The starting design was a 93-residue minibinder, modelled with two of its helices lying against the strands and loops of Hydrophobic W protein from Streptomyces. All structures and outcomes were computed rather than measured, with the effect of each change inferred from how a model rated the predicted interface.

Target sequence: MRIASLAAVAVTFATATLGFSAPQAHAGTLLEFRVKNMTTGKCLQWNGYDKPVSQVTCKKTMKQYWGKAGTMVQSMGTGLIGEGCLTAPKKHEGRAYGRVCSDQQRKYIGWAILSTAPNAKGVIGSASGGYLKVVKSGQVVVGKRVSGNRDLWKFIA

Starting binder sequence: MLNLAAIVDELAQAVIFAIRSGSEASARNFIKLYGEQYAEDDSDSSKTPEEKVEILYNEVKKAVREKLKDDEEARDIIVQIINEEFEKFKASQ

In silico complex, binder last:
């Protein structure tokens, strides 16, 4: 006696994923997002390879759009040169940079982000240690947690 | 709303990748960072920070055992690191 329950389960699984379509991805996870500082209201911006990232007035410009690739945070504003990664500094409390992903040791381009769902809020932790934050000068650095919202970021469309 | 299954999968992959790249420090940092963030999430006020981290770390250990069933050495290293980071978390509460 042969049970076809595995085939029925597979068919049921395939049909049950209707709401799991690409549109549901933008409801549950942003594929491209801006990263807004909760204290300053400014957005993280890619300024080119081997340049510090900055925070500036939020605008819908390619330089302010990022995407996750695994633990990497990649800029959408790199043009034709290649993949650009949000990159932690080698020294604590140093500036975060934009750099070529393939040129970096993994701990400097790996980030812990709990959620990038629309309007998700949280810290952005570096695998090399420390957290993405804004200091009083307005610079974007990686270092120890701070009280308040300077190390808190909101992921927006 | 946090998706625990997605967080578990991402953390497991990050830790496996770090260990296979020869960086126990990165693996340890990922475990610590995700634990701290999950503990601070206030979407479930019925659980203590310790209970949340325990749930996360147990699910990650399960995922690592499944993904590394053919690599006992890497699997055992990761499980031990998770256990050590959980003990550090408990001590910090």
């Amino acid at each position: 006696m042969r049970i076809a329950s595995l085939a029925a389960v597979a068919v049921t699984f395939a049909t049950a994923t209707l709401g799991f379509s690409a549109p549901q991805a933008h409801a549950g996870t942003l594929l491209e997002f801006r990263v807004k500082n909760m204290t300053t209201g400014k957005c993280l911006q890619w300024n080119g390879y081997d340049k510090p990232v900055s925070q500036v007035t939020c605008k819908k410009t390619m330089k302010q759009y990022w995407g996750k690739a695994g633990t990497m945070v990649q800029s959408m504003g790199t043009g034709l040169i290649g993949e650009g990664c949000l990159t932690a500094p080698k020294k604590h409390e140093g500036r975060a940079y934009g750099r070529v992903c393939s040129d970096q040791q993994r701990k400097y381009i790996g980030w812990a982000i709990l959620s990038t769902a629309p309007n998700a809020k949280g810290v952005i932790g570096s695998a090399s240690g420390g957290y993405l934050k804004v200091v009083k000068s307005g610079q974007v650095v990686v270092g120890k947690r701070v009280s308040g919202n300077r190390d808190l970021w909101k992921f927006i469309a | 709303m946090l998706n625990l299954a997605a967080i578990v999968d991402e953390l497991a992959q990050a830790v496996i990748f770090a260990i296979r790249s020869g960086s126990e420090a990165s693996a340890r940092n990922f475990i610590k960072l995700y634990g701290e963030q999950y503990a601070e999430d206030d979407s479930d006020s019925s659980k203590t920070p310790e209970e949340k981290v325990e749930i996360l770390y147990n699910e990650v250990k399960k995922a690592v055992r499944e993904k590394l069933k053919d690599d006992e050495e890497a699997r055992d290293i990761i499980v031990q690191i998770i256990n050590e980071e959980f003990e550090k978390f408990k001590a910090s509460q």

The binder's second helix supplied most of the interface. Its F30 rested on target T71, G110 and A127, its L33 on A112, G125 and Y131, and its Y34 on A112. Binder N29 hydrogen-bonded to the target backbone at A127, as did Q37 at A112 and L114. Binder E36 hydrogen-bonded to target Y131, and E40 formed a salt bridge with target R145. Binder L2, I7, Q37 and Y38 gathered around target L114. On the first helix, E10 paired with target K68 and F17 lay against target R106. This design was the first reference, the best so far, on which changes were made and judged.

Trial 1 made F30Y and E36M, and owing to these changes the predicted complex weakened. The variant could not be placed reliably, so its contacts were unknown. Tyrosine added a hydroxyl to the ring that had fitted against target T71, G110 and A127, while methionine removed the carboxylate that had bonded to target Y131. Either could have been costly.

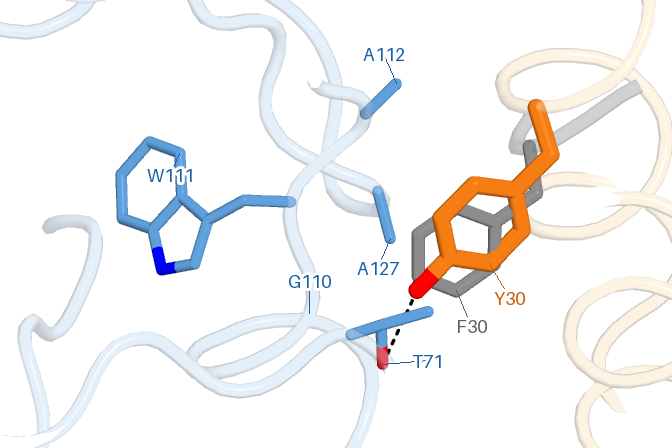
Close-up of binder F30Y, with the old side chain in gray, the new one in orange, and target T71, G110, W111, A112 and A127 in blue. Each close-up shows one of several predicted models, with close polar atoms joined by dashes; some don't hold up in repeat predictions, and the text doesn't count them.

Trial 2 put S21T, Y34V and E36F on the binder; predicted affinity fell far below that of the reference. No dependable pose emerged. Binder S21 had only grazed target R106, but the two second-helix changes took an aromatic ring away from target A112 and a hydrogen bond from target Y131. Valine is also a poor helix former. The loss could not be assigned to any single change.

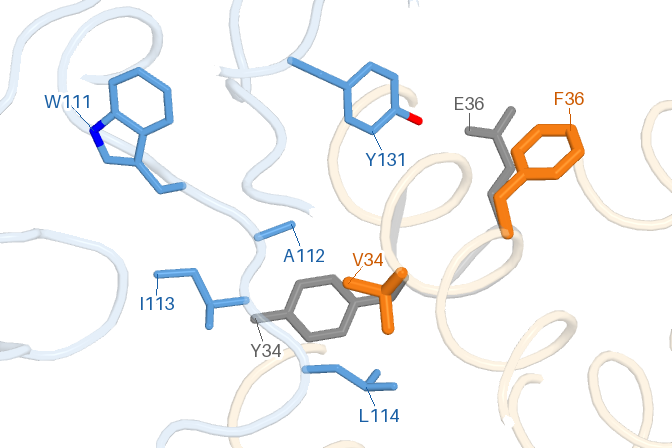
Binder Y34V and E36F, with the variant laid onto the earlier design's pose, near target A112, L114 and Y131.

With D41Q, in trial 3, the modelled association with the target seemed to improve greatly. The aspartate, on the second helix, had scarcely reached target L114, whereas glutamine packed against it. A longer, neutral side chain probably suited that hydrophobic neighbour better than a short, charged one. Binder Y34 also gained contact with L114, and binder Q37 settled against target A112 while losing its hydrogen bond to the L114 backbone. D41Q was carried forward in the new reference.

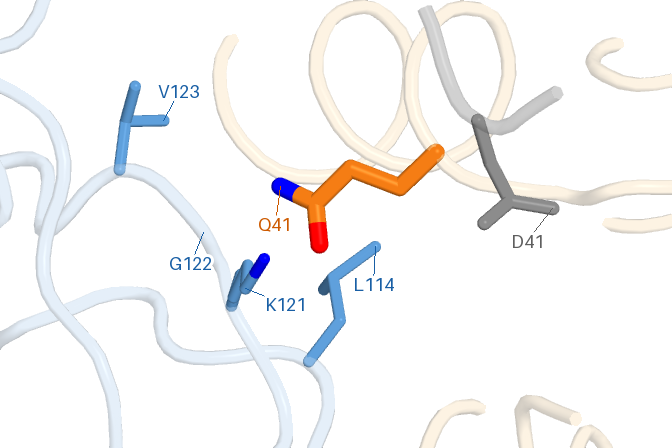
Binder D41Q beside target L114, K121, G122 and V123.

Trial 4 tested N29F, F30L and Q41V against the target: a large predicted impairment. The model gave no trustworthy placement, leaving only the old contacts to reason from. Phenylalanine could not repeat the side-chain hydrogen bond to the backbone of target A127, leucine lacked the flat ring that had covered target T71 and G110, and valine shortened the reach toward target L114. Any of these may have contributed.

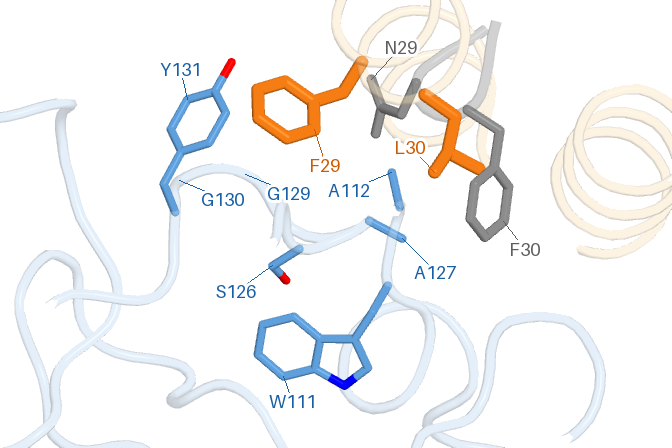
Binder N29F and F30L with target W111, A112, S126, A127 and Y131.

Trial 5 introduced F30S and E40W, and as a result the modelled complex weakened sharply. Its pose was uncertain. A small, polar serine would be expected to leave target T71, G110 and A127 largely uncovered, and tryptophan could not keep the salt bridge to target R145. The two effects were not separated.

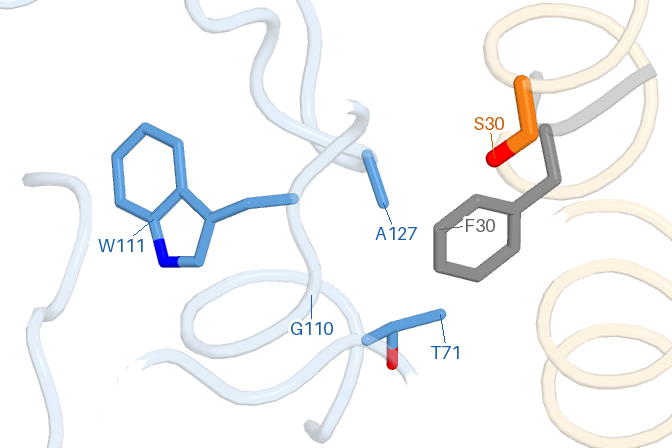
Binder F30S facing target T71, G110, W111 and A127.

Trial 6 placed N3H on the binder; computed affinity decreased relative to the reference. The asparagine, in the binder's opening loop, had just brushed target H26, and histidine made no lasting contact with the target. So small a difference in contacts did not explain the decline.

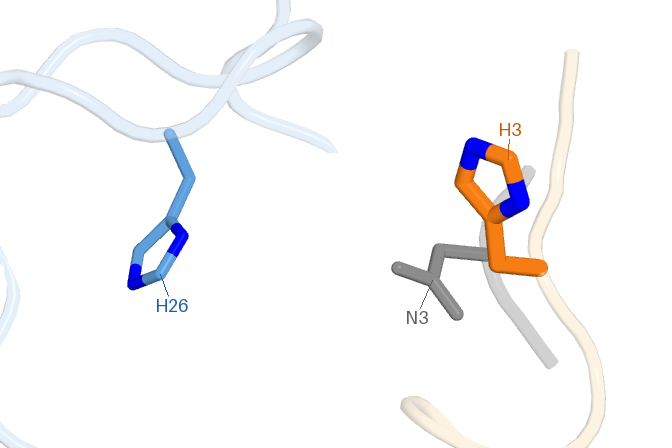
Binder N3H near target H26.

With N3S and A6H, in trial 7, the predicted association seemed to deteriorate badly. Serine lost the faint touch on target H26, and position 6, on the first helix, held no steady contact before or after. Elsewhere, binder Q37 stopped packing against target A112, and binder Y38 came off target L114. The changes may have disturbed the seating of the second helix indirectly, though the contacts did not show how.

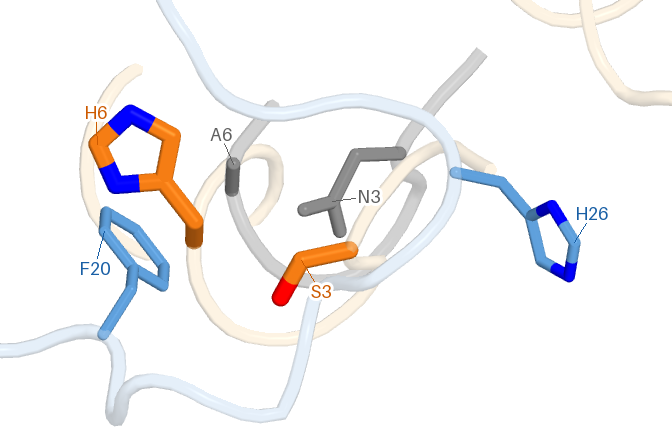
Binder A6H and N3S with target F20 and H26.

Trial 8 set S21E, S26A and K32R against the target: a large predicted improvement. Binder positions 21 and 32 had lacked steady contacts in the reference. Now E21, on the first helix, lay along target R106, and R32, on the second, hydrogen-bonded to target Y131. Binder A26 packed against target K107, which serine had only skimmed. Glutamate plausibly suited the positive charge of this target helix, alanine favors helical structure, and arginine offers more hydrogen-bond donors than lysine. No change was tested alone, and all three entered the reference.

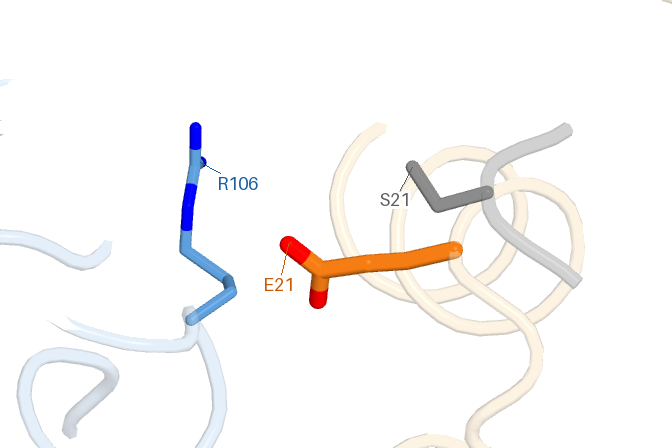
Binder S21E alongside target R106.

Trial 9 made E10D, A14T and S23Y, and owing to them the predicted complex became much weaker. On the first helix, the shorter D10 kept the salt bridge to target K68 but lost glutamate's packing on target G70 and T71. Binder T14 pressed on T71, which alanine had hardly met, and loop position 23 went from grazing target K107 to lying on target R106. The pose shifted: binder A6, F30 and E40 gained contacts with target H26, W111 and R145, respectively, while binder R32 lost its bond to target Y131. Added bulk at 14 or 23, or shorter reach at 10, may have forced a poorer fit.

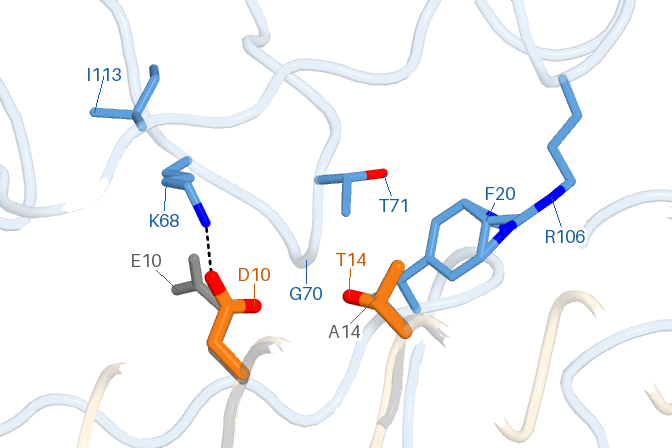
Binder E10D and A14T, with the old binder laid onto the new pose, near target K68, G70, T71 and R106.

Trial 10 put E36F alone on the binder; predicted affinity dropped below that of the reference. Glutamate had hydrogen-bonded to target Y131, but phenylalanine found no stable partner. Binder R32, one helical turn away, also lost its bond to Y131, which suggested that E36 had helped position it. The salt bridge between binder E40 and target R145, absent from the reference since trial 8, returned without making up the loss.

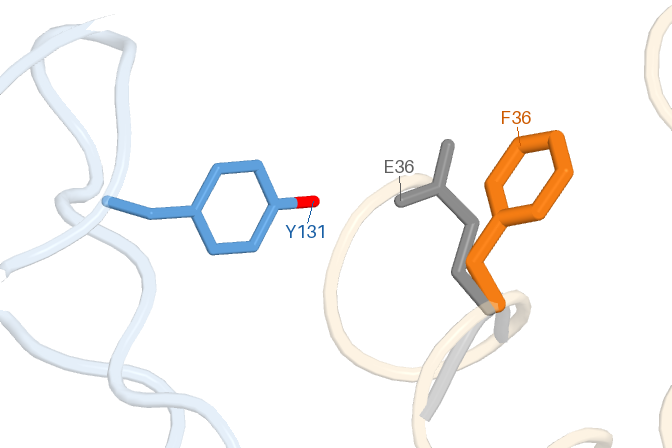
Binder E36F next to target Y131.

With F17L and S23D, in trial 11, the computed association seemed to improve. Leucine preserved the first helix's packing against target R106. In the binder's loop, aspartate turned a marginal contact with target K107 into a salt bridge, and binder E21 gained a salt bridge to R106. Better charge pairing was a likely reason, perhaps helped by the room a smaller residue left at 17, although neither change was isolated. Both were carried into the reference.

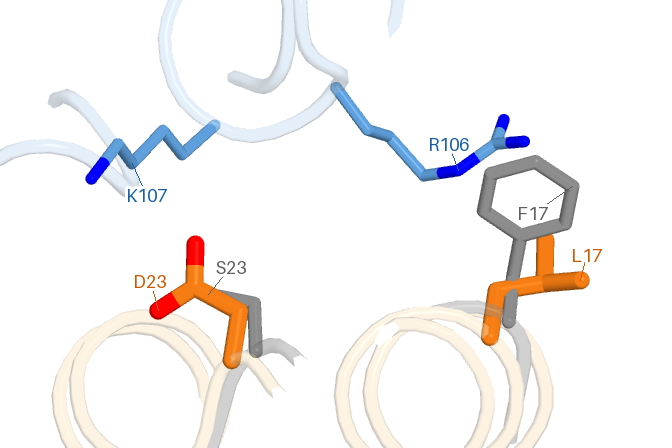
Binder F17L and S23D with target R106 and K107.

Trial 12 tried E21K and F30L against the target: a probable impairment, by the prediction. Lysine lost both the packing and the salt bridge with target R106, as expected of like charges. Leucine kept contact with target A127 but no longer covered T71 or G110. Renewed packing of binder A26 on target K107 did not compensate, and either change could have caused the decline.

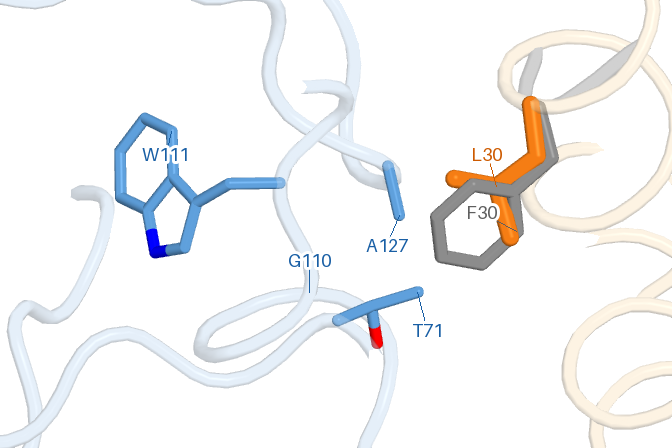
Binder F30L beside target T71, G110, W111 and A127.

Trial 13 introduced A25K, after which the predicted complex stayed about as strong as before. Neither alanine nor lysine at this second-helix position engaged the target steadily, so the added length and charge were probably accommodated in solvent. The reference kept A25.

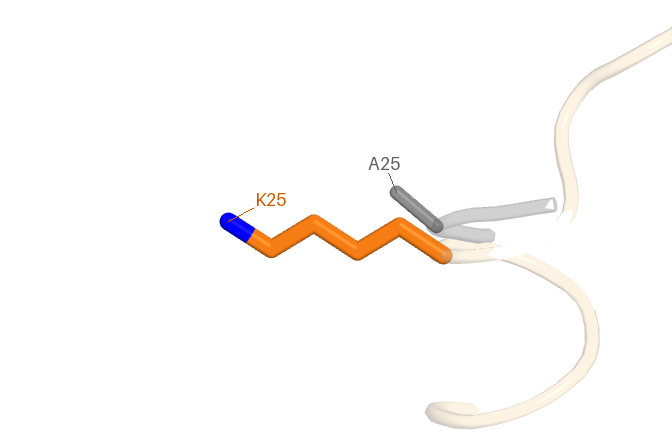
Binder A25K, with no target residue close enough to be drawn.

Trial 14 placed E21D on the binder; predicted affinity roughly matched that of the reference. Aspartate gave up the packing against target R106 but retained the salt bridge, suggesting that negative charge mattered more here than side-chain length. The reference kept E21.

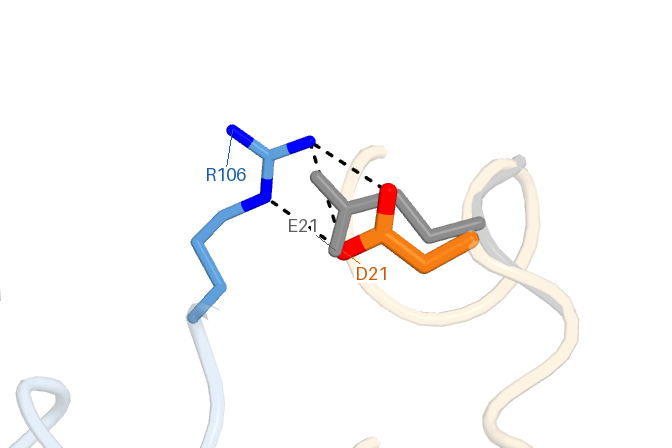
Binder E21D near target R106.

With L33K, in trial 15, the modelled association seemed to deteriorate. Lysine, on the second helix, still touched target G125 and Y131, but left A112 and reached G129 and G130. Binder R32 lost its hydrogen bond to Y131, while binder E40 and Q41 regained contact with target R145 and L114, respectively. Placing a charge on this largely nonpolar patch probably cost more than those contacts returned.

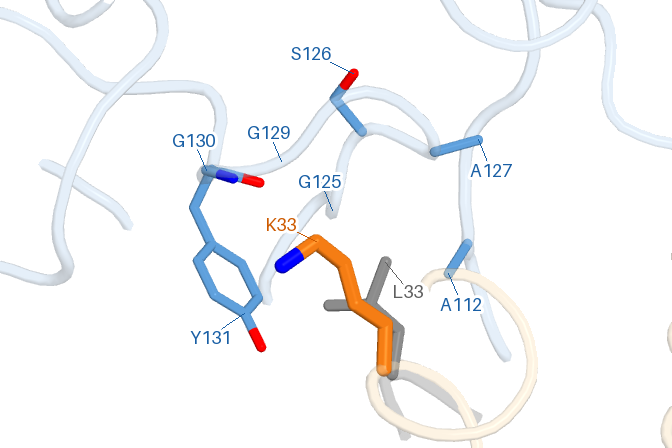
Binder L33K among target A112, G125, G129, G130 and Y131.

The best design overall was the reference from trial 11, which differed from the start by F17L, S21E, S23D, S26A, K32R and D41Q. It was predicted to bind far better than the starting design, and its interface was modelled with confidence.

Final binder sequence: MLNLAAIVDELAQAVILAIREGDEAAARNFIRLYGEQYAEQDSDSSKTPEEKVEILYNEVKKAVREKLKDDEEARDIIVQIINEEFEKFKASQ

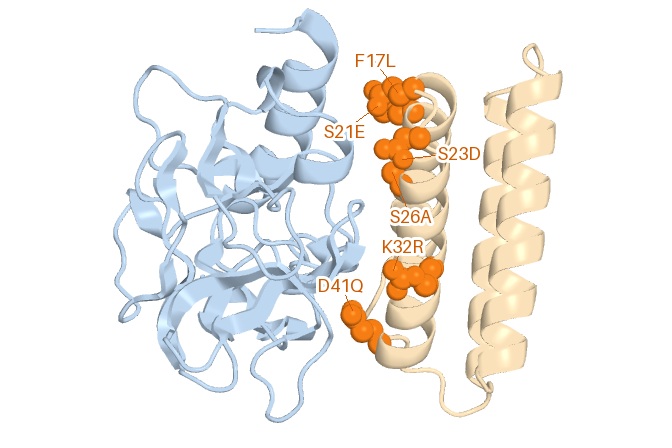
The whole final complex, with the target in pale blue, the binder in pale orange, and the side chains that differ from the start as orange spheres.

The predictions favored a binder with a hydrophobic centre on its second helix: phenylalanine at 30 over target T71, G110 and A127, leucine at 33 over A112, G125 and Y131, and tyrosines at 34 and 38 joining binder L2 and I7 around target L114. Every variant that replaced F30 fared worse, although each carried other changes too. Polar side chains bordered this centre, with binder N29 and Q37 bonding to the target backbone, and R32 and E36 to target Y131. At binder position 41, neutral glutamine was much preferred to aspartate, even though its own contact with L114 did not persist in the final model.

Facing the target's positive residues, the predictions favored acidic side chains on the binder: glutamate at 10 for K68, glutamate or aspartate at 21 for R106, and aspartate at 23 for K107, with leucine at 17 lying along R106. Binder position 25 tolerated lysine, and the salt bridge to target R145 appeared dispensable. Single changes argued against lysine at binder position 33, phenylalanine at 36 and histidine at 3. Combined changes, less conclusively, argued against a positive charge at 21, extra bulk at 6, 14 or 23, and the loss of the aromatic rings at 30 and 34.